Biochemist: An arginine stands out on this target, a GFA family protein from Bradyrhizobium: the starting minibinder reaches it from both a helix and a loop.

The target is: MKIEGSCHCGQITFEAEAETNEFGICHCSECQTLTGTAFNTAVPVSAAKFVLLSGTPSTYVKTAEQSGRKVLRAFCGNCGSPIYRHSLLDPSILRIGVGSIKQREAFTPVRQIWKCSALPWVDTIAGLQTFDKNPESVNLQVK

The starting binder is: QLSESDQIYLILREMFDAGEVSDPAERALLRKVHYEGGMEEDSDFEDFLSPEEQAMVRRIAARQ

Predicted starting complex, target first:
């Protein structure tokens, strides 16, 4: 499956081929901190089928708390948007966050791990007061 | 330092890339190892496999 992506500011753009439209979710506390959100997403891509079209990402290497693996994370130094990550153990497989992919609506989560540290409200999002757009828009829970 | 799981993962990766695994069912399992499992920061690739699949990858790696 051909995919395209970019950072928010547009300085970094890429193309790739994903082997599948399926991705995993990780709820570990490291993933929460690194993303600034409830969980991380990971679409696997062969590095041989990944091409930077413009720009040069900044990088950060972290050591995973339990495994000791070093993971390189690439991101836009101007806007902070993530681009990809890979372990130093196997740099031939990249992980791309689903939100960096233009074709994101074609991708589906099929697995979640580290659920023991998941934020408890992740399971209750469907019950929140919901609006189609900004809160001044149609309230989907009010008749 | 590399754990036993990480050492086995690298053996399987090298065998796959070198074309040393030609059986279609074994190649499909190694694809699962590389693309679907492993390499989430604190997960081992075995965590994504059934006991039968774990036994099969160990037999493949033992060919080295």
């Amino acid at each position: 499956m051909k995919i395209e992506g970019s950072c928010h500011c547009g300085q970094i753009t890429f193309e790739a081929e994903a082997e599948t439209n399926e991705f995993g979710i990780c709820h570990c506390s490291e993933c929460q901190t690194l993303t600034g959100t409830a969980f991380n997403t990971a679409v696997p891509v062969s590095a041989a089928k990944f091409v930077l079209l413009s720009g040069t990402p900044s990088t950060y290497v972290k050591t995973a708390e339990q495994s000791g693996r070093k993971v390189l994370r690439a991101f836009c130094g101007n806007c902070g948007s993530p681009i990809y990550r890979h372990s130093l153990l196997d740099p031939s497989i990249l992980r791309i966050g689903v939100g960096s992919i233009k074709q994101r609506e074609a991708f589906t989560p099929v697995r979640q791990i580290w659920k023991c540290s998941a934020l408890p409200w992740v399971d209750t999002i469907a019950g929140l007061q919901t609006f189609d757009k900004n809160p001044e828009s149609v309230n989907l829970q009010v008749k | 330092q590399l754990s036993e799981s990480d050492q086995i993962y690298l053996i399987l990766r090298e065998m796959f890339d070198a074309g040393e695994v030609s059986d279609p069912a074994e190649r499909a399992l190694l694809r699962k190892v590389h693309y679907e499992g492993g390499m989430e920061e604190d997960s081992d690739f075995e965590d994504f496999l059934s006991p039968e699949e774990q036994a099969m990858v160990r037999r493949i790696a033992a060919r080295q």

Structural biologist: That is target R69. All structures and effects here come from prediction, with no binding measured.

Biochemist: The first step mutates the binder's A18, a helix 1 residue without steady target contact. Which way does A18Q shift affinity?

Structural biologist: Neither way; predicted affinity is about unchanged. Glutamine finds no partner either. The starting design remains the parent, our best so far.

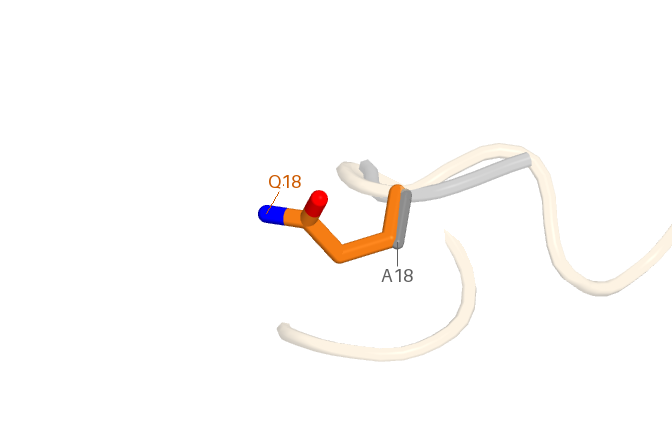
A18Q, with no target residue near enough to draw; close-ups show old side chains gray, new ones orange and target residues blue. Here and below, any dashes link polar atoms that lie close in one sampled model; the discussion ignores those that don't recur across predictions.

Biochemist: Y9 in helix 1 packs against and hydrogen-bonds to target D90. What happens with Y9W?

Structural biologist: Predicted binding gets weaker. Tryptophan still touches D90 but loses the hydrogen bond, so the tyrosine hydroxyl probably matters.

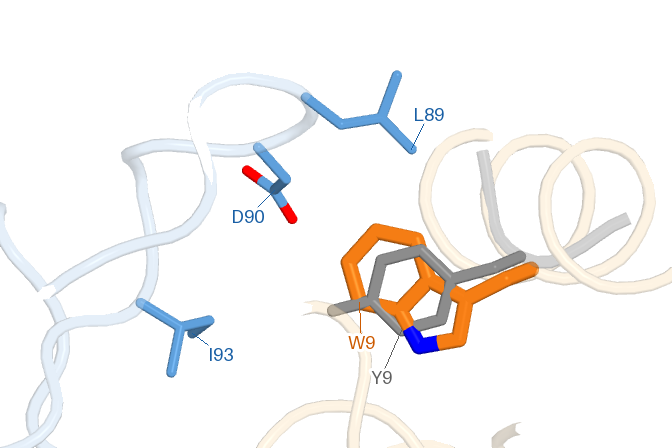
Y9W beside target L89, D90 and I93.

Biochemist: D6 in helix 1 and loop residue D44 form salt bridges with target R69, while Y35 in helix 2 rests on target E19, P44 and I93. Would D6S, Y35F and D44V together set us back?

Structural biologist: Yes, modelled binding worsens. No reliable pose emerges, so contacts cannot explain it. Removing both acids around R69 is a plausible but untested cause.

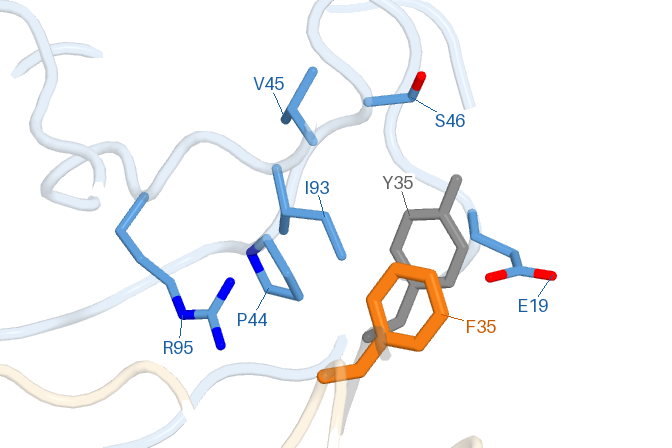
Y35F near target E19, P44 and I93.

Biochemist: R13 in helix 1 contacts target S92 and I93. H34 in helix 2 and loop residue G38 only graze target R95, with H34 also brushing I93. What do R13K, H34R and G38L do?

Structural biologist: They strengthen predicted binding, making a new parent. K13 lies against target D90, R34 salt-bridges D90 and hydrogen-bonds to S92, and L38 covers target R69 and L89. Arginine's reach and charge may help, though no mutation is isolated here.

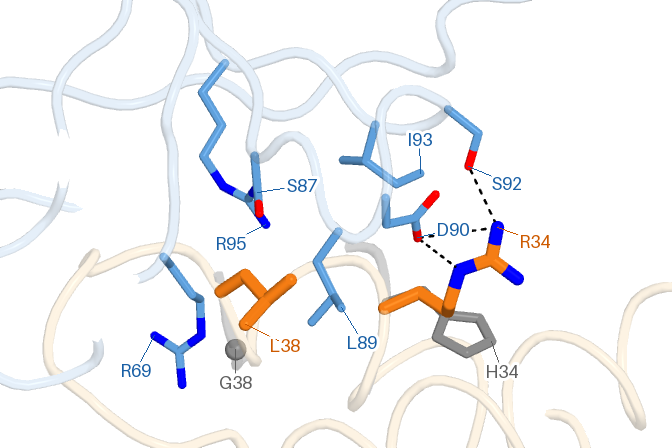
H34R and G38L with target R69, L89, D90 and S92.

Biochemist: Besides pairing with target R69, D6 touches target L89. Summarise the consequence of D6W.

Structural biologist: Reduced binding, as computed. The ring spreads over target R69, S87, L89 and D90, but the salt bridge goes and binder Y9 and L10 leave L89. Bulk apparently cannot replace that charge.

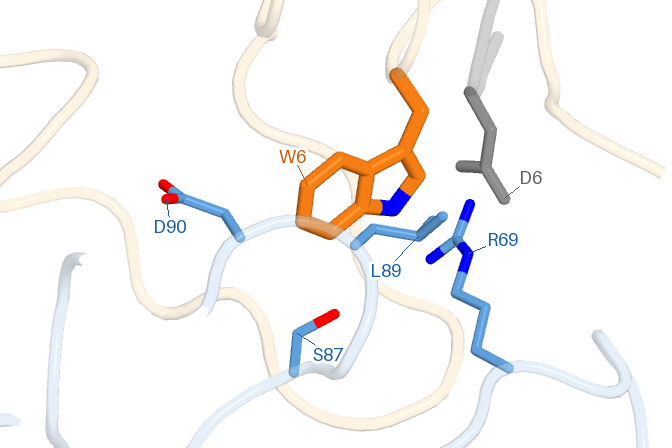
D6W against target R69, S87, L89 and D90.

Biochemist: L38 sits on target R69 and L89. Does L38W undermine the parent?

Structural biologist: No, it keeps pace in the prediction. Tryptophan retains both contacts and adds target S87 and a backbone hydrogen bond with R95. The site seems roomy without rewarding size, and leucine stays.

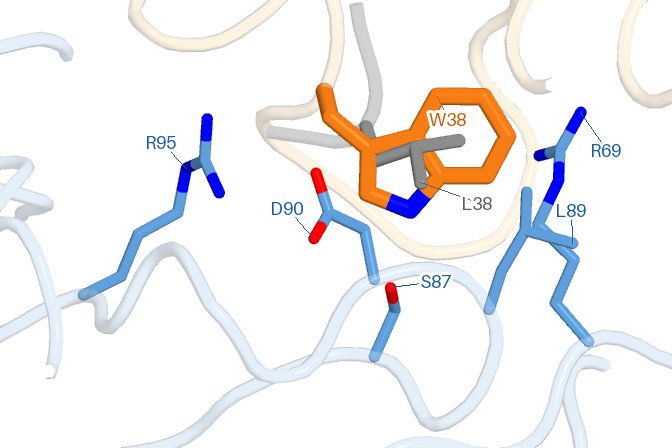
L38W near target R69, S87, L89 and R95.

Biochemist: In the binder's loop, E41 salt-bridges target R73, D42 hydrogen-bonds to target Q66 and S67, and F48 touches target I113. Which way do E41W, D42L and F48Y move affinity?

Structural biologist: Downward; predicted affinity drops. W41 meets target C31 and V71, L42 moves to I113, and Y48 has no steady contact. Losing the loop's polar anchors may be responsible.

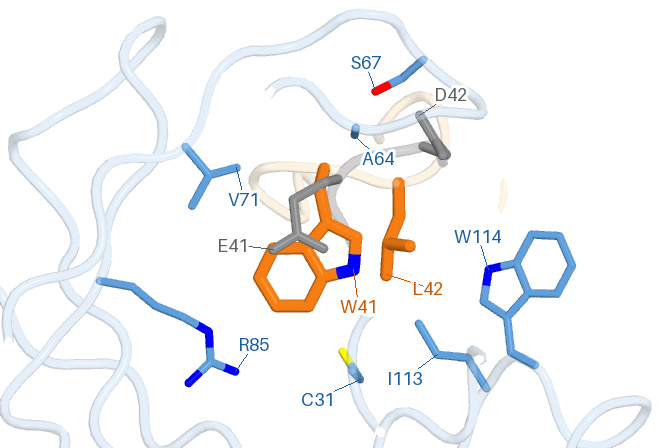
E41W and D42L among target C31, S67, V71 and I113.

Biochemist: L10 in helix 1 and L38 both touch target L89, and D42 holds target Q66 and S67. What happens with L10V, L38W and D42L?

Structural biologist: Little; modelled binding is roughly unchanged, and the parent stays. V10 only skims L89, W38 shifts to target G24, A42 and R95, and L42 finds target W114. D42's hydrogen bonds look replaceable, at least in this combination.

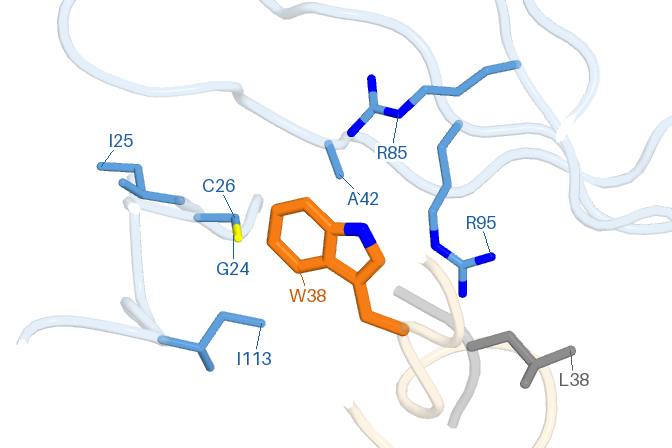
L38W near target G24, A42 and R95.

Biochemist: Loop residue M39 lies on target G24 and I113. Would M39I be a step backward?

Structural biologist: No, the prediction is more like standing still. Isoleucine settles on target R69, S87 and L89, apparently trading one patch for another. We keep methionine.

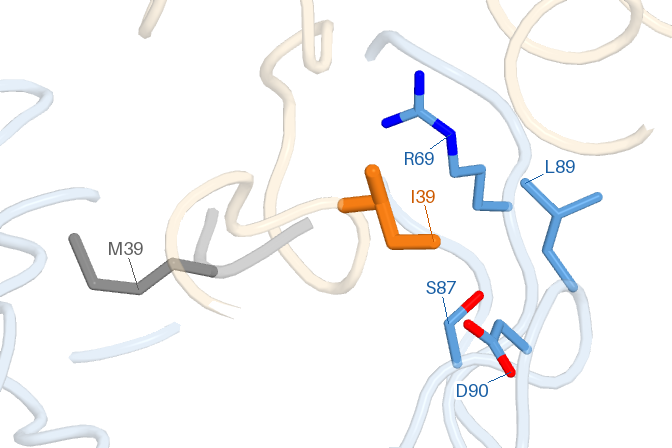
M39I near target R69, S87 and L89, with the old binder laid onto the new pose.

Biochemist: What does L38G do, removing the side chain that covers target R69 and L89?

Structural biologist: Nothing notable; computed binding holds steady. Glycine just brushes target R95, while binder M39 takes over R69 and L89. Leucine stays, but the earlier gain probably owes more to R13K, H34R or both.

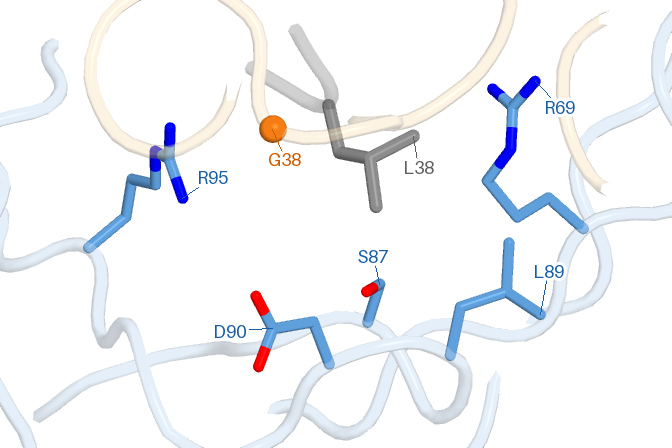
L38G beside target R69, L89 and R95.

Biochemist: Loop residue E40 packs against target C26, I113 and W114, while P51 in helix 3 has no steady contact. What is the consequence of E40G with P51E?

Structural biologist: Enhanced predicted binding, and a new parent. G40 hardly meets the target and E51 finds no partner, but binder R31 and E41 gain salt bridges with target E19 and K62, respectively. Glycine may let the loop settle, though P51E could contribute.

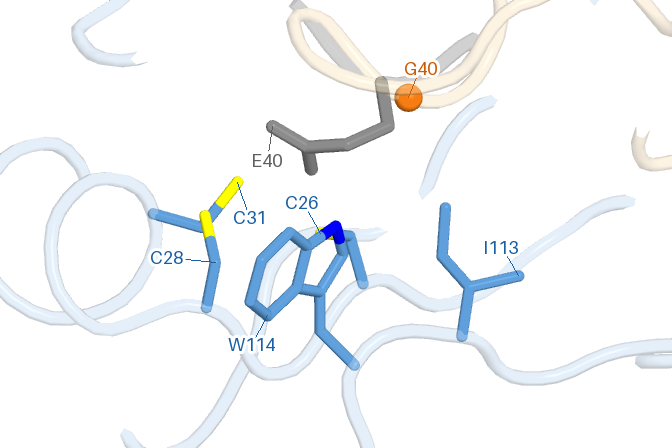
E40G near target C26, I113 and W114.

Biochemist: E41 now pairs with target K62, R73 and R85, close to the like-charged target E30. D42 still holds target Q66 and S67. Do E41H and D42K undermine that?

Structural biologist: Yes, severely, in the model. H41 touches target E30 and A64 without salt bridges, and K42 turns to target W114. Stripping negative charge from a loop facing basic residues is the likely cost.

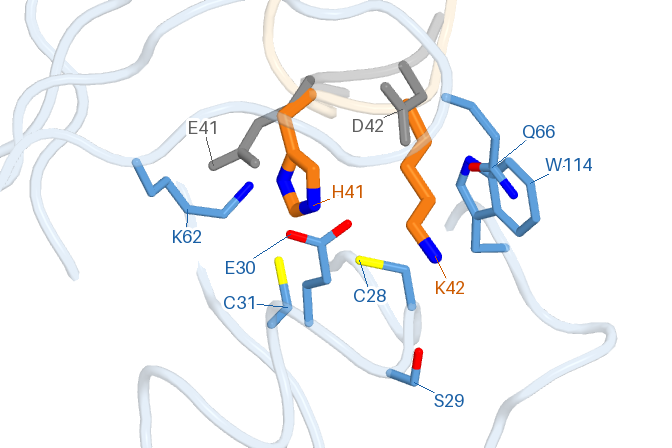
E41H and D42K among target E30, K62, Q66 and W114.

Biochemist: Y35 rests on target E19, P44 and I93, its backbone bonded to target R95. Which way does Y35L shift affinity?

Structural biologist: Upward; predicted affinity rises, and this becomes the parent. Leucine keeps E19, P44 and the backbone bond, while binder R34 takes up I93. A smaller hydrophobic side chain may let helix 2 seat better.

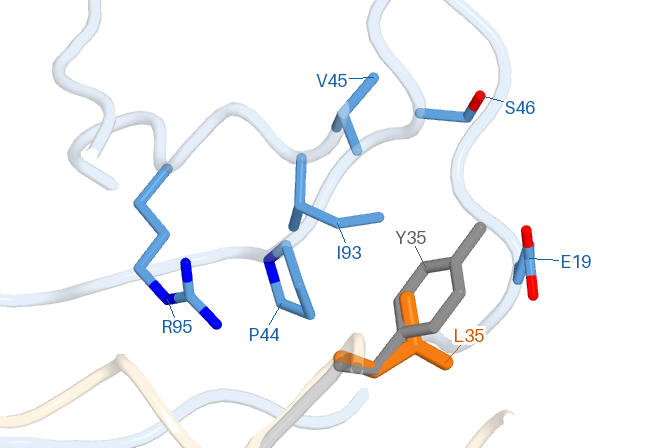
Y35L with target E19, P44, I93 and R95.

Biochemist: R34 bonds to target D90 and S92, L35 touches target E19 and P44, and E41 pairs with target K62 and R73. What happens with R34Y, L35F and E41N?

Structural biologist: Modelled binding weakens. Y34 and F35 both touch target I93, and N41 hydrogen-bonds to target R85, but the salt bridges at 34 and 41 vanish. That probably hurts, though the blame cannot be divided.

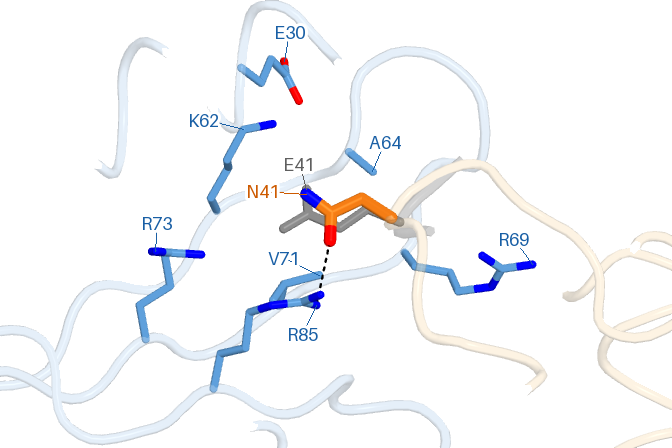
E41N among target K62, R73 and R85.

Biochemist: M39 touches target G24 and I113, E41 has those same salt bridges, and E53 in helix 3 has no steady contact. Would M39E, E41D and E53Q set us back?

Structural biologist: No, predicted binding stays level, so the parent stands. E39 salt-bridges target R111, D41 pairs with target K62 and R85, and Q53 remains free. A shorter acid seems adequate at 41.

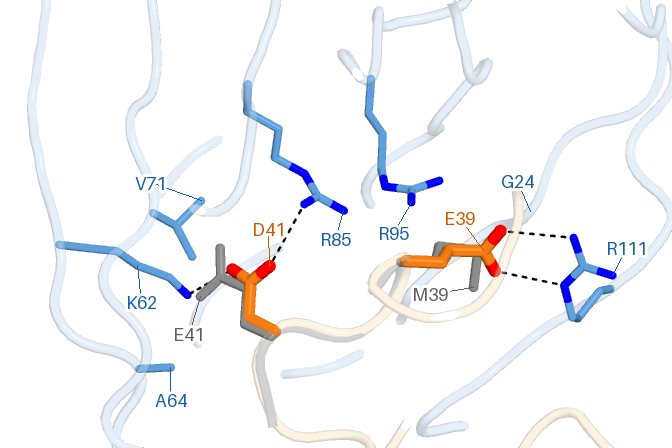
E41D and M39E with target K62, R85 and R111.

Biochemist: L38 covers target R69 and L89, and E41 faces target K62 and R73. What do L38F and E41K do?

Structural biologist: They weaken predicted binding greatly. F38 keeps leucine's contacts, while K41 abandons the basic residues for target E30 and E65. Since position 38 tolerates both glycine and tryptophan, charge reversal is the likelier cause.

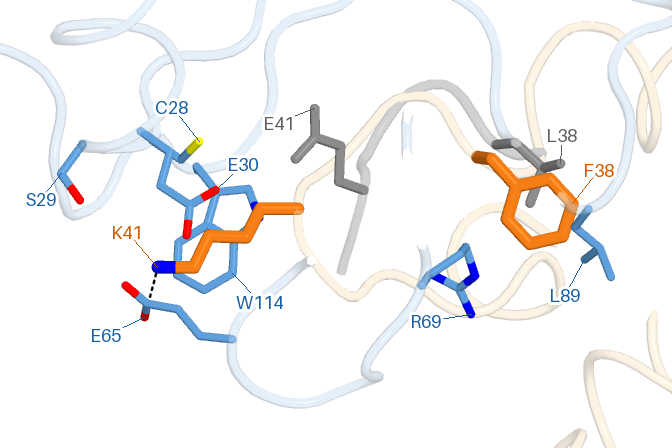
E41K and L38F near target E30, E65, R69 and L89.

Biochemist: Which design comes out best overall?

Structural biologist: The one carrying R13K, H34R, Y35L, G38L, E40G and P51E, predicted to bind far better than the start.

Its sequence is: QLSESDQIYLILKEMFDAGEVSDPAERALLRKVRLEGLMGEDSDFEDFLSEEEQAMVRRIAARQ

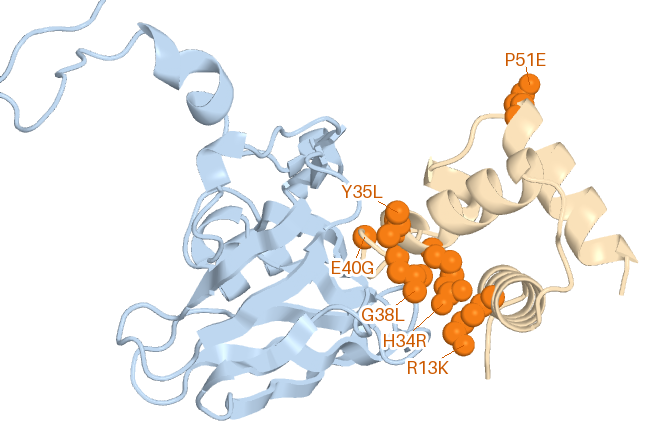
The final complex, target pale blue and binder pale orange, with side chains that differ from the start as orange spheres.

Biochemist: So what does this target want from a binder?

Structural biologist: The predictions favor an acid at binder position 41, facing target K62, R73 and R85. Every variant without one fares worse, although each carries other mutations too. They also favor aspartate at 6 for target R69, which binder D44 also engages, and tyrosine at 9 for target D90.

On helix 2, leucine beats tyrosine at 35, against target P44. Arginine at 34 and lysine at 13, both by target D90, arrive together in an improved design, as do glycine at 40 and glutamate at 51. Positions 38 and 39 accept varied side chains.

Avoid tryptophan at 6 or 9, and especially positive charge in the loop at 41. Extra contacts are not expected to help when they cost a well-placed salt bridge or hydrogen bond.